Substitutions in a minibinder against a Verrucomicrobiota STAS domain protein

The target is a STAS domain-containing protein from Verrucomicrobiota.

Target sequence: MKQNLDITTGTLTVAFPGDVLSTNVDSLRQATFAALESPEIKNSAWMTLRLDLTAAKMVDSAGLNLIVSIIKAVKSRGGSVRATVGNPNVYRTFIFTRLDKQLELAQAA

Starting binder sequence: QRRRRRLTSEEFSRLFTAAIEIKEELIKLAKESPDDPEELIEEIKEIFDPVLDYLFDNDDLSDN

Computed backbone of the complex, before any changes:
Amino acid sequence: MKQNLDITTGTLTVAFPGDVLSTNVDSLRQATFAALESPEIKNSAWMTLRLDLTAAKMVDSAGLNLIVSIIKAVKSRGGSVRATVGNPNVYRTFIFTRLDKQLELAQAA
Amino acid sequence: QRRRRRLTSEEFSRLFTAAIEIKEELIKLAKESPDDPEELIEEIKEIFDPVLDYLFDNDDLSDN
């Protein structure tokens, strides 16, 4: 998991390195929330979290629940989430679960 | 004006998981139907999509 804070756009980018599954979701959750709670990020004025899922070919129910937890954390500070997916099956999963109604969803080429 | 209690993170996770798994299985069965599978799929969506929307609307925004 990598993150980048762009103060000029007020955007925090969080990029996952691959699939988001029950087998790795605990590690991704720990890294993501440690970053969100760090003083550098927590005290900065970002209001958009860009969640880069373009490396994911699969997202299971555990992964979806992690993504919901991220949405809740961002909304609780008044922000919003923009997710980018690459794989069509992941895109369809967001539509199927109505998670696309909880964030801005984009499909990368 | 009765307000419903908000779901805890654990309640949300279990209900959301159950709802999407049931929706998925019903759609798989509907696709195997010899009679108008597209209509059955739409009926399943009409039931489950409001349920999923309801879960999101009643989730705790601050789940410390």

Every structure here, and every gain, loss or lack of change, is a computational estimate rather than a measurement.

The first variant carries Leu52Phe, and the predicted effect is positive. On the binder's second helix, leucine lies against the target's Thr97 and Arg98, and phenylalanine keeps the same partners. The broader ring probably covers the threonine methyl and the aliphatic stem of the arginine more fully. The binder's first helix also picks up contacts, Phe16 with target Val68 and Ile20 with target Ser61. This variant becomes the reference.

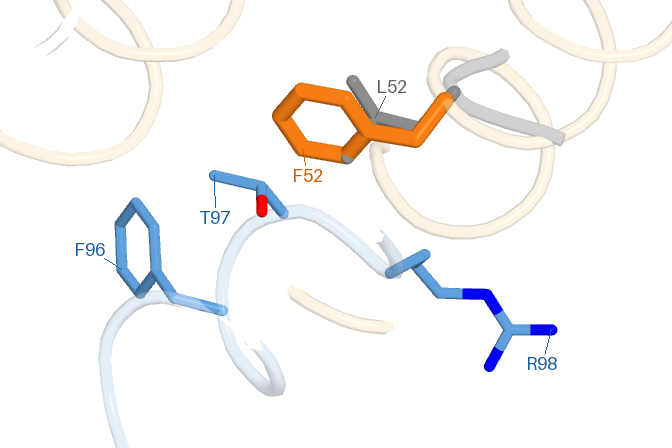
Leu52Phe beside target Phe96, Thr97 and Arg98, with the old side chain in gray, the new one in orange and target residues in blue. Here and below, any dashes link polar atoms that lie close in one sampled model; a bond that most other predictions lack is treated as absent in the text.

Ser13Glu, on the first helix, leaves the modelled interaction essentially unchanged. Serine hydrogen-bonds to the target's Asn65, whereas glutamate simply rests against it. Either that bond is worth little or the longer side chain makes up for it. The reference keeps serine.

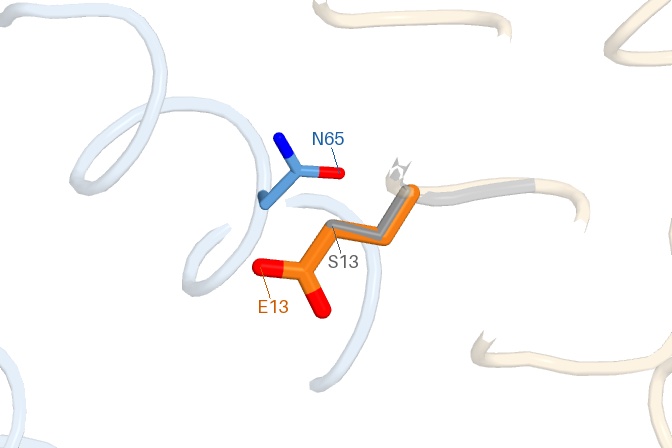
Ser13Glu next to target Asn65.

With Lys23Met/Glu38Leu/Ser62Thr, the binder is predicted to bind more tightly. Only position 23, on the first helix, contacts the target. Lysine lies against target Phe96 and donates a hydrogen bond to its backbone; methionine gives up the bond but offers the ring an uncharged, flexible partner. Around it, binder Thr17 and Glu21 engage target Ser61, and binder Ile20 trades target Thr97 for Leu64. Binder Glu24 and Asp59 stop packing against target Phe96 and Lys72, respectively.

Methionine is a plausible source of the gain, but it is not tested alone, and Leu38 in the second helix or Thr62 in the tail could act indirectly. All three substitutions pass into the new reference.

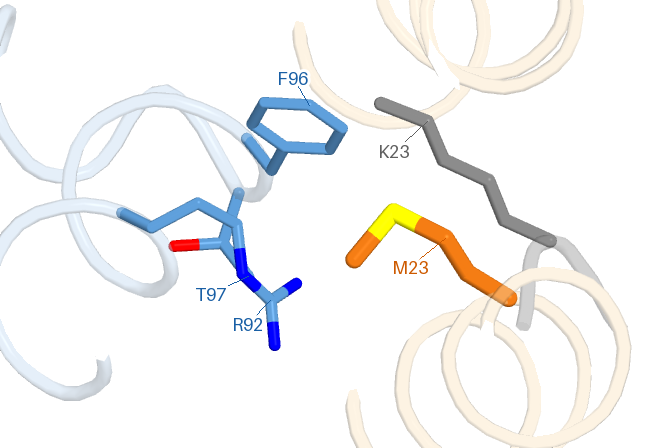
Lys23Met with target Arg92, Phe96 and Thr97.

Asp60Gln is neutral in the prediction. Neither residue makes a lasting contact with the target from this position in the binder's C-terminal tail, so the charge seems to matter little. The reference stays as it is.

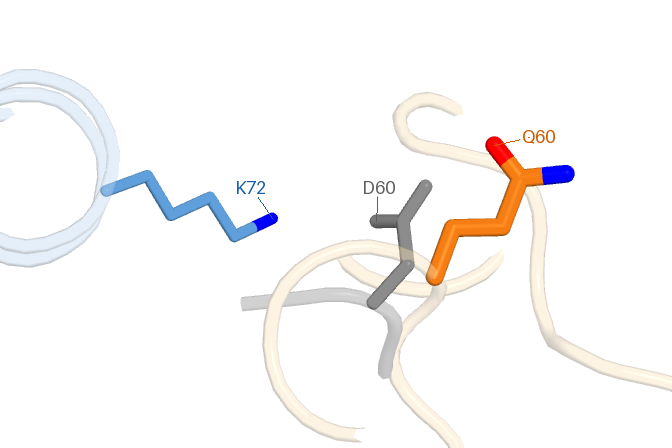
Asp60Gln near target Lys72.

For Asp63Pro, the modelled interface is about as good as before. This position lies farther along the tail and away from the target, which is presumably why removing a charge and restricting the backbone makes so little difference. Proline is not carried forward.

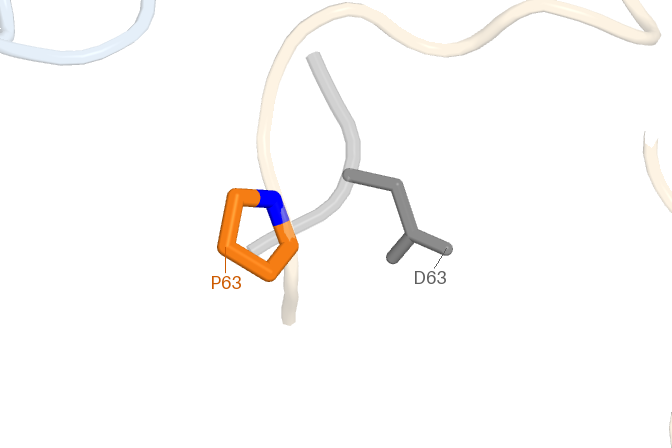
Asp63Pro, with no target residue close enough to be drawn.

Phe52Met brings a large predicted loss. In the current reference, the binder's Phe52 reaches target Phe96 as well as Thr97 and Arg98. Methionine keeps the latter two but loses Phe96, while binder Ile20 regains its contact with Thr97. Taken with the earlier leucine, this suggests that hydrophobicity alone is not enough here and that the site favors a flat, rigid ring. Phe52 stays.

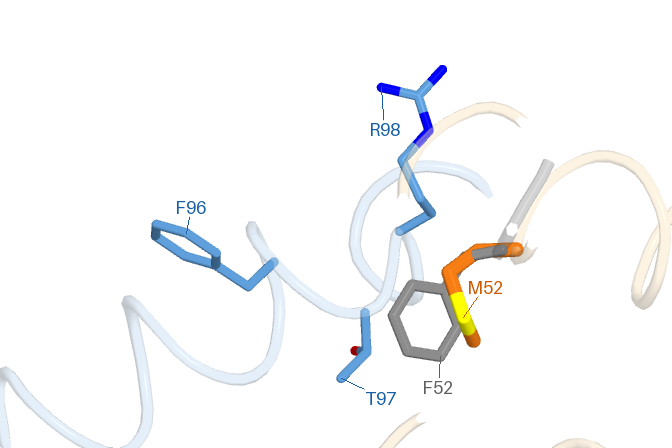
Phe52Met against target Phe96, Thr97 and Arg98.

Glu21Asp/Asp59Leu/Leu61Phe produces no appreciable predicted change. On the first helix, the shorter Asp21 still hydrogen-bonds to target Ser61. In the tail, Leu59 replaces a salt bridge to target Lys72 with nonpolar contact, Phe61 extends from Lys72 to Lys75, and binder Asp60 adds a backbone hydrogen bond with Lys72. The new contacts may merely offset the lost charge pair, or this edge of the interface may contribute little. None of the three is kept.

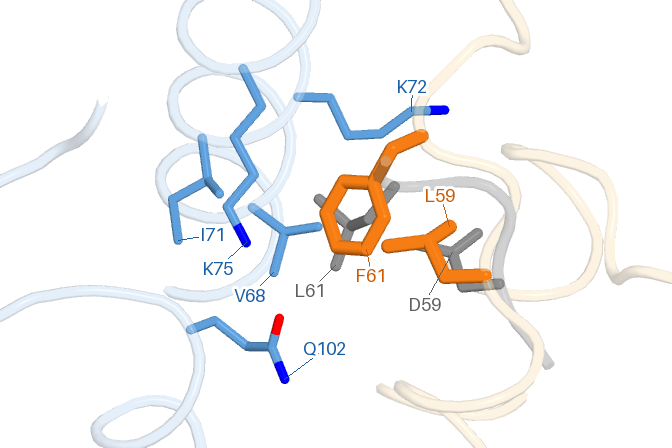
Leu61Phe and Asp59Leu with target Val68, Ile71, Lys72, Lys75 and Gln102.

The modelled interface deteriorates sharply with Phe12Leu/Glu24Ala/Phe56Glu. The variant cannot be placed reliably on the target, so only the reference's contacts can be read. There, binder Phe12 touches target Val68, Glu24 forms a salt bridge with target Arg92, and Phe56, on the second helix, lies among target Val68, Arg98, Leu99 and Gln102. Putting a carboxylate into that partly hydrophobic site is probably costly, but the smaller residue at 12 and the missing charge at 24 may contribute too. The reference is retained.

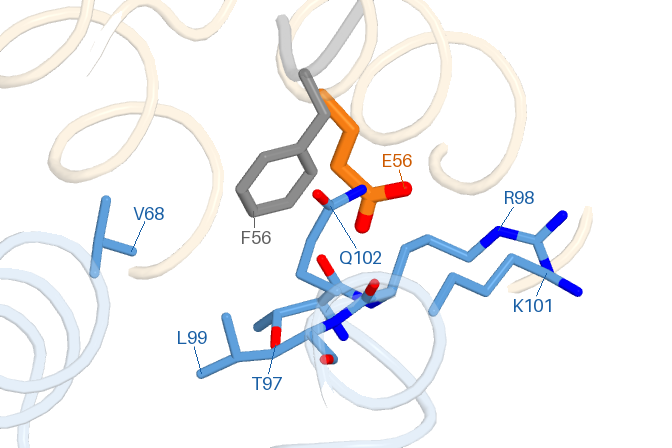
Phe56Glu, with the variant laid onto the reference's pose, among target Val68, Thr97, Arg98, Leu99, Lys101 and Gln102.

Ser13Asn/Phe16Leu/Ile27Phe, all on the first helix, is predicted to bind much more weakly. Asn13 only grazes target Asn65, where serine makes a hydrogen bond. Phe16 sits against target Leu64 and Val68, but leucine loses Leu64 and just brushes Asn65 and Val68. Phe27 keeps the isoleucine's contact with target Phe96, although binder Ile41 loses that ring and Ile20 returns to target Thr97. An underfilled hydrophobic patch at position 16 is a reasonable explanation, though the three effects cannot be separated. The variant is set aside.

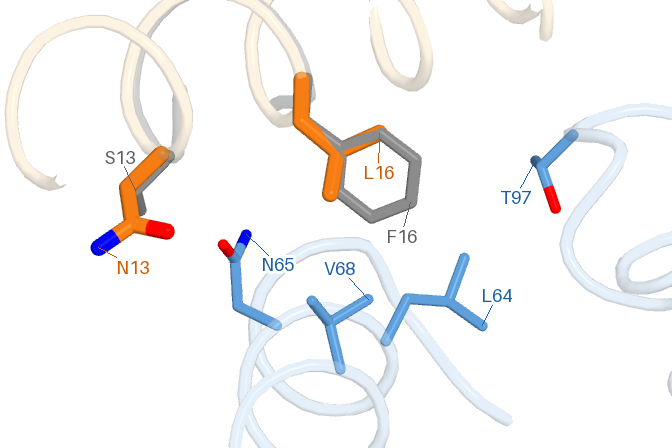
Phe16Leu and Ser13Asn facing target Leu64, Asn65, Val68 and Thr97.

For Thr17Ser/Ile27Phe/Leu29Ile, the predicted effect is negative. Serine preserves the hydrogen bond from binder position 17 to target Asn65 but, lacking threonine's methyl, no longer touches target Ser61. Position 29 makes no sustained target contact with either residue. As in the previous variant, Phe27 meets target Phe96 while binder Ile41 loses it and Ile20 picks up target Thr97. The repetition suggests that a ring at 27 crowds the other residues around Phe96, although Ile27Phe is never tested alone. The reference does not change.

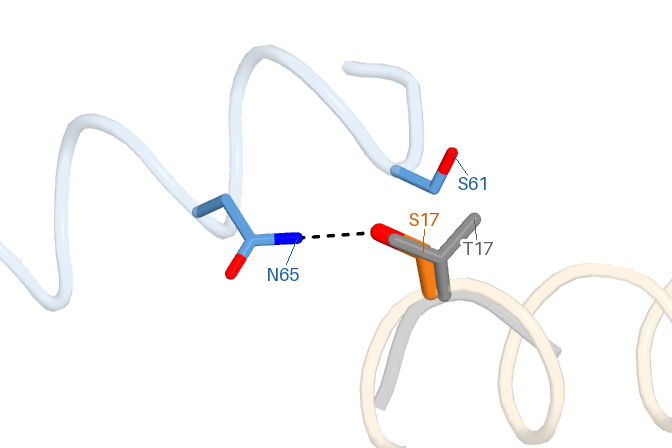
Thr17Ser beside target Ser61 and Asn65.

With Ser9Leu/Phe12Asp/Glu21Asn, the modelled interaction gets far weaker, and no trustworthy arrangement of the complex emerges. In the reference, binder Ser9 only skims target Lys72, Phe12 covers target Val68, and Glu21 hydrogen-bonds to target Ser61. Aspartate at 12 would bring a charge toward a hydrophobic surface, which makes it the natural suspect. Both variants that replace Phe12 lose a well-defined binding mode, but each carries other substitutions, so the case is circumstantial. None of these is adopted.

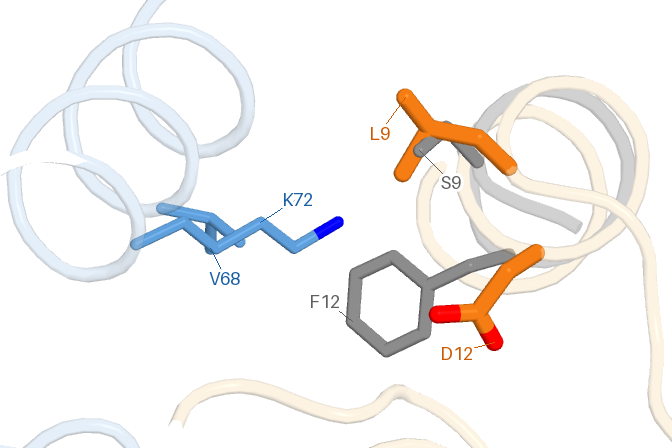
Phe12Asp and Ser9Leu near target Val68 and Lys72.

Ser13Leu/Glu21Thr/Ile41Phe gives a predicted loss. Leu13 touches target Asn65 but cannot hydrogen-bond to it through its side chain. Thr21 no longer reaches target Ser61, and binder Thr17 loses that serine too. On the second helix, Phe41 contacts target Phe96 just as isoleucine does. Since glutamate at 13 gives up the Asn65 bond without a penalty, the loosening around Ser61 may matter more, though the larger residue at 41 could also contribute. The reference stands.

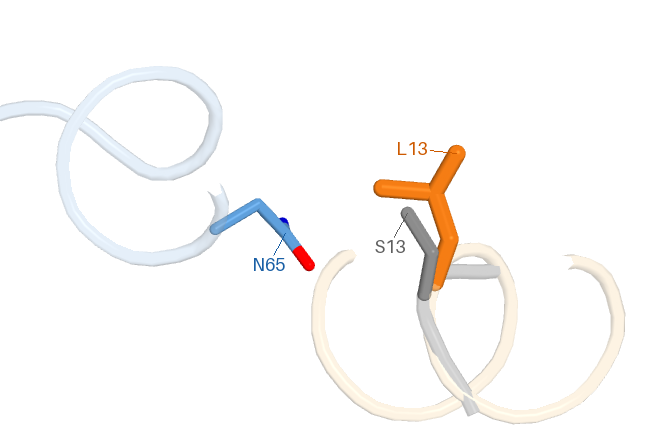
Ser13Leu next to target Asn65.

Ser13Tyr/Glu24His/Thr62Val is predicted to bind more weakly than the reference. Tyrosine lies against target Asn65 without the serine's hydrogen bond, and binder Thr17 again parts from target Ser61. His24 makes no stable target contact, so the salt bridge to Arg92 is gone, while Val62 in the tail comes only marginally into reach of target Lys75. Both the lost charge pair and the bulk at position 13 are plausible causes. These substitutions are dropped.

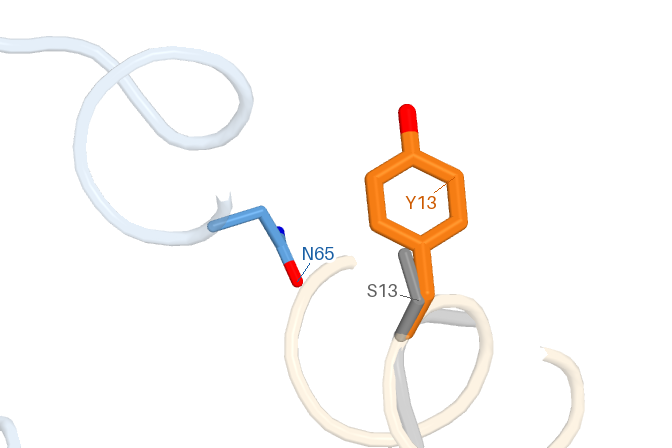
Ser13Tyr alongside target Asn65.

The predicted effect of Glu24Leu/Lys45Glu/Phe56Trp is strongly negative. Leu24 loses the salt bridge to target Arg92, but Glu45 forms one from the second helix, still touches target Phe96, and removes a positive charge from near target Arg98. Trp56 keeps the phenylalanine's partners and adds a hydrogen bond to the backbone of target Thr97.

These local changes look largely favorable and do not explain so big a loss. Elsewhere, however, binder Phe12 leaves target Val68, Ile41 leaves Phe96, and Ile20 returns to Thr97. The larger indole may be disturbing the way both helices sit, though no variant isolates it. The reference is unchanged.

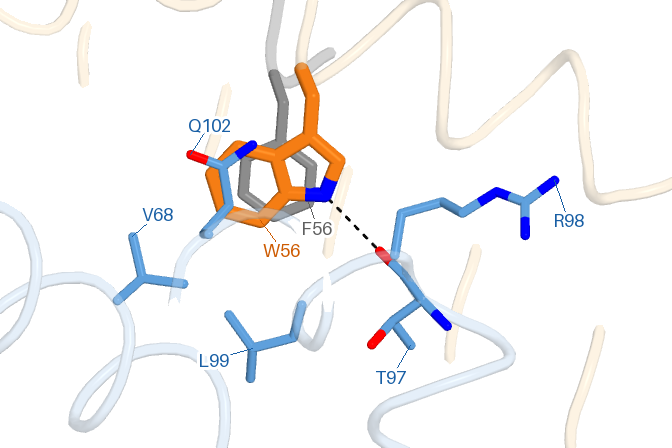
Phe56Trp among target Val68, Thr97, Arg98, Leu99 and Gln102.

Asp49Leu makes the modelled interaction much weaker. From the second helix, aspartate both lies against target Arg98 and forms a salt bridge with it. Leucine still touches the arginine and also reaches target Phe96, but it cannot balance the charge. Binder Met23 and Ile27 lose Phe96 and Thr17 loses target Ser61, which new contacts from Ile20 to target Thr97 and Asp53 to Arg98 do not make good. This single substitution shows that position 49 matters, probably because aspartate pairs with the arginine without intruding on the packing around Phe96. Asp49 is kept.

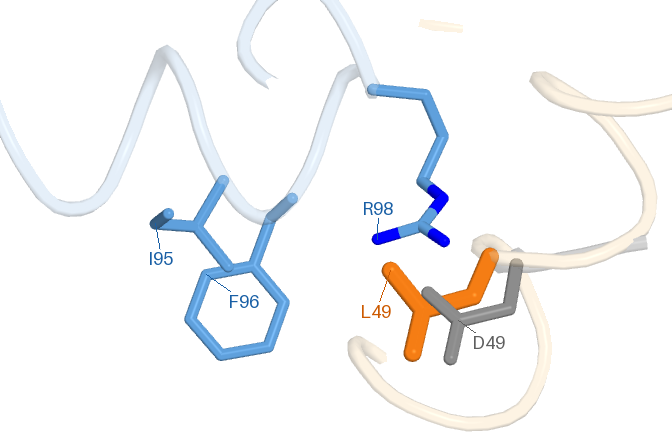
Asp49Leu with target Ile95, Phe96 and Arg98.

The modelled interface deteriorates with Phe52Trp. Tryptophan retains target Phe96, Thr97 and Arg98 and adds a hydrogen bond to the Phe96 backbone, while binder Asp53 and Asp59 gain packing against target Arg98 and Lys72, respectively. However, binder Asp49 loses its salt bridge to Arg98, Lys45 is no longer near that arginine, and Thr17 loses target Ser61. The indole seems too large to fit without disturbing the arginine. Phenylalanine, which fares better here than leucine, methionine or tryptophan, remains in place.

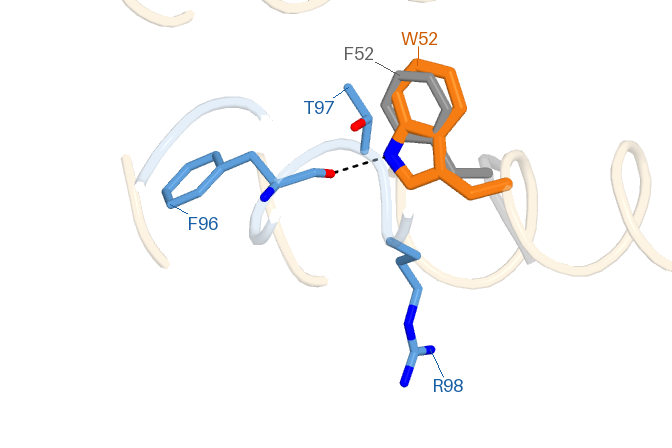
Phe52Trp against target Phe96, Thr97 and Arg98.

Ile41Met yields neither a clear predicted gain nor a loss. Methionine maintains the contact from the binder's second helix to target Phe96 and extends to target Arg92. The position apparently accepts either aliphatic shape, and the reference keeps isoleucine.

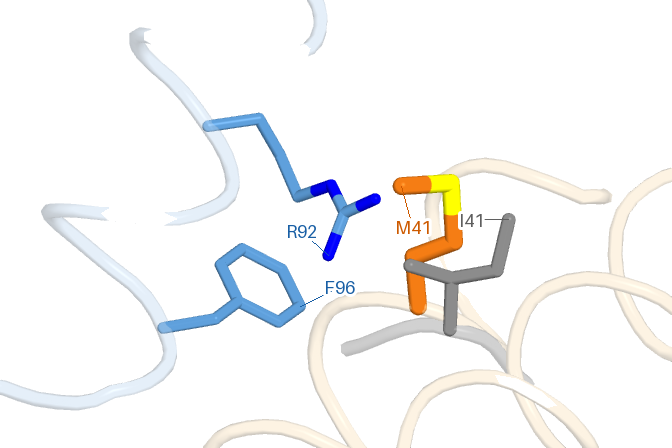
Ile41Met beside target Arg92 and Phe96.

The best design overall is therefore the reference carrying Lys23Met/Glu38Leu/Leu52Phe/Ser62Thr. It is predicted to bind much more tightly than the starting binder, and its interface is modelled with confidence.

Final binder sequence: QRRRRRLTSEEFSRLFTAAIEIMEELIKLAKESPDDPLELIEEIKEIFDPVFDYLFDNDDLTDN

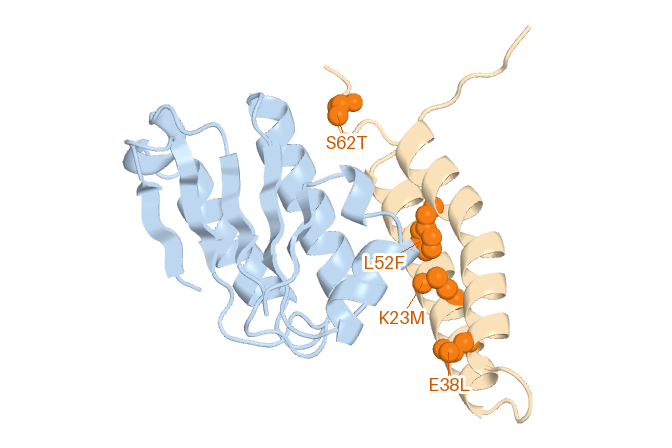
The whole final complex, with the target in pale blue, the binder in pale orange and the side chains that differ from the start as orange spheres.

For this target, the predictions favor closely fitted hydrophobic side chains bordered by acidic ones. The firmest evidence is for phenylalanine at binder position 52, against target Phe96, Thr97 and Arg98, and aspartate at 49, which joins Asp53 in pairing with Arg98. Binder Met23, Ile27 and an isoleucine or methionine at 41 complete the nonpolar surroundings of Phe96. On evidence from combined substitutions only, the predictions also favor phenylalanines at 12, 16 and 56 over the target's Leu64, Val68 and Leu99 surface, threonine at 17 for target Ser61 and Asn65, an acidic residue at 21 for Ser61, and glutamate at 24 for Arg92. Position 13 accepts serine or glutamate, and the tail is tolerant of the changes tried.

The things to avoid are a smaller or larger residue at 52 and a hydrophobic replacement for Asp49. With less certainty, the predictions also disfavor shrinking or charging the other interface phenylalanines, and adding bulk at 27 or 56. An extra contact or hydrogen bond is not expected to help if it unsettles the packing around the target's Phe96 or the salt bridges to its Arg98.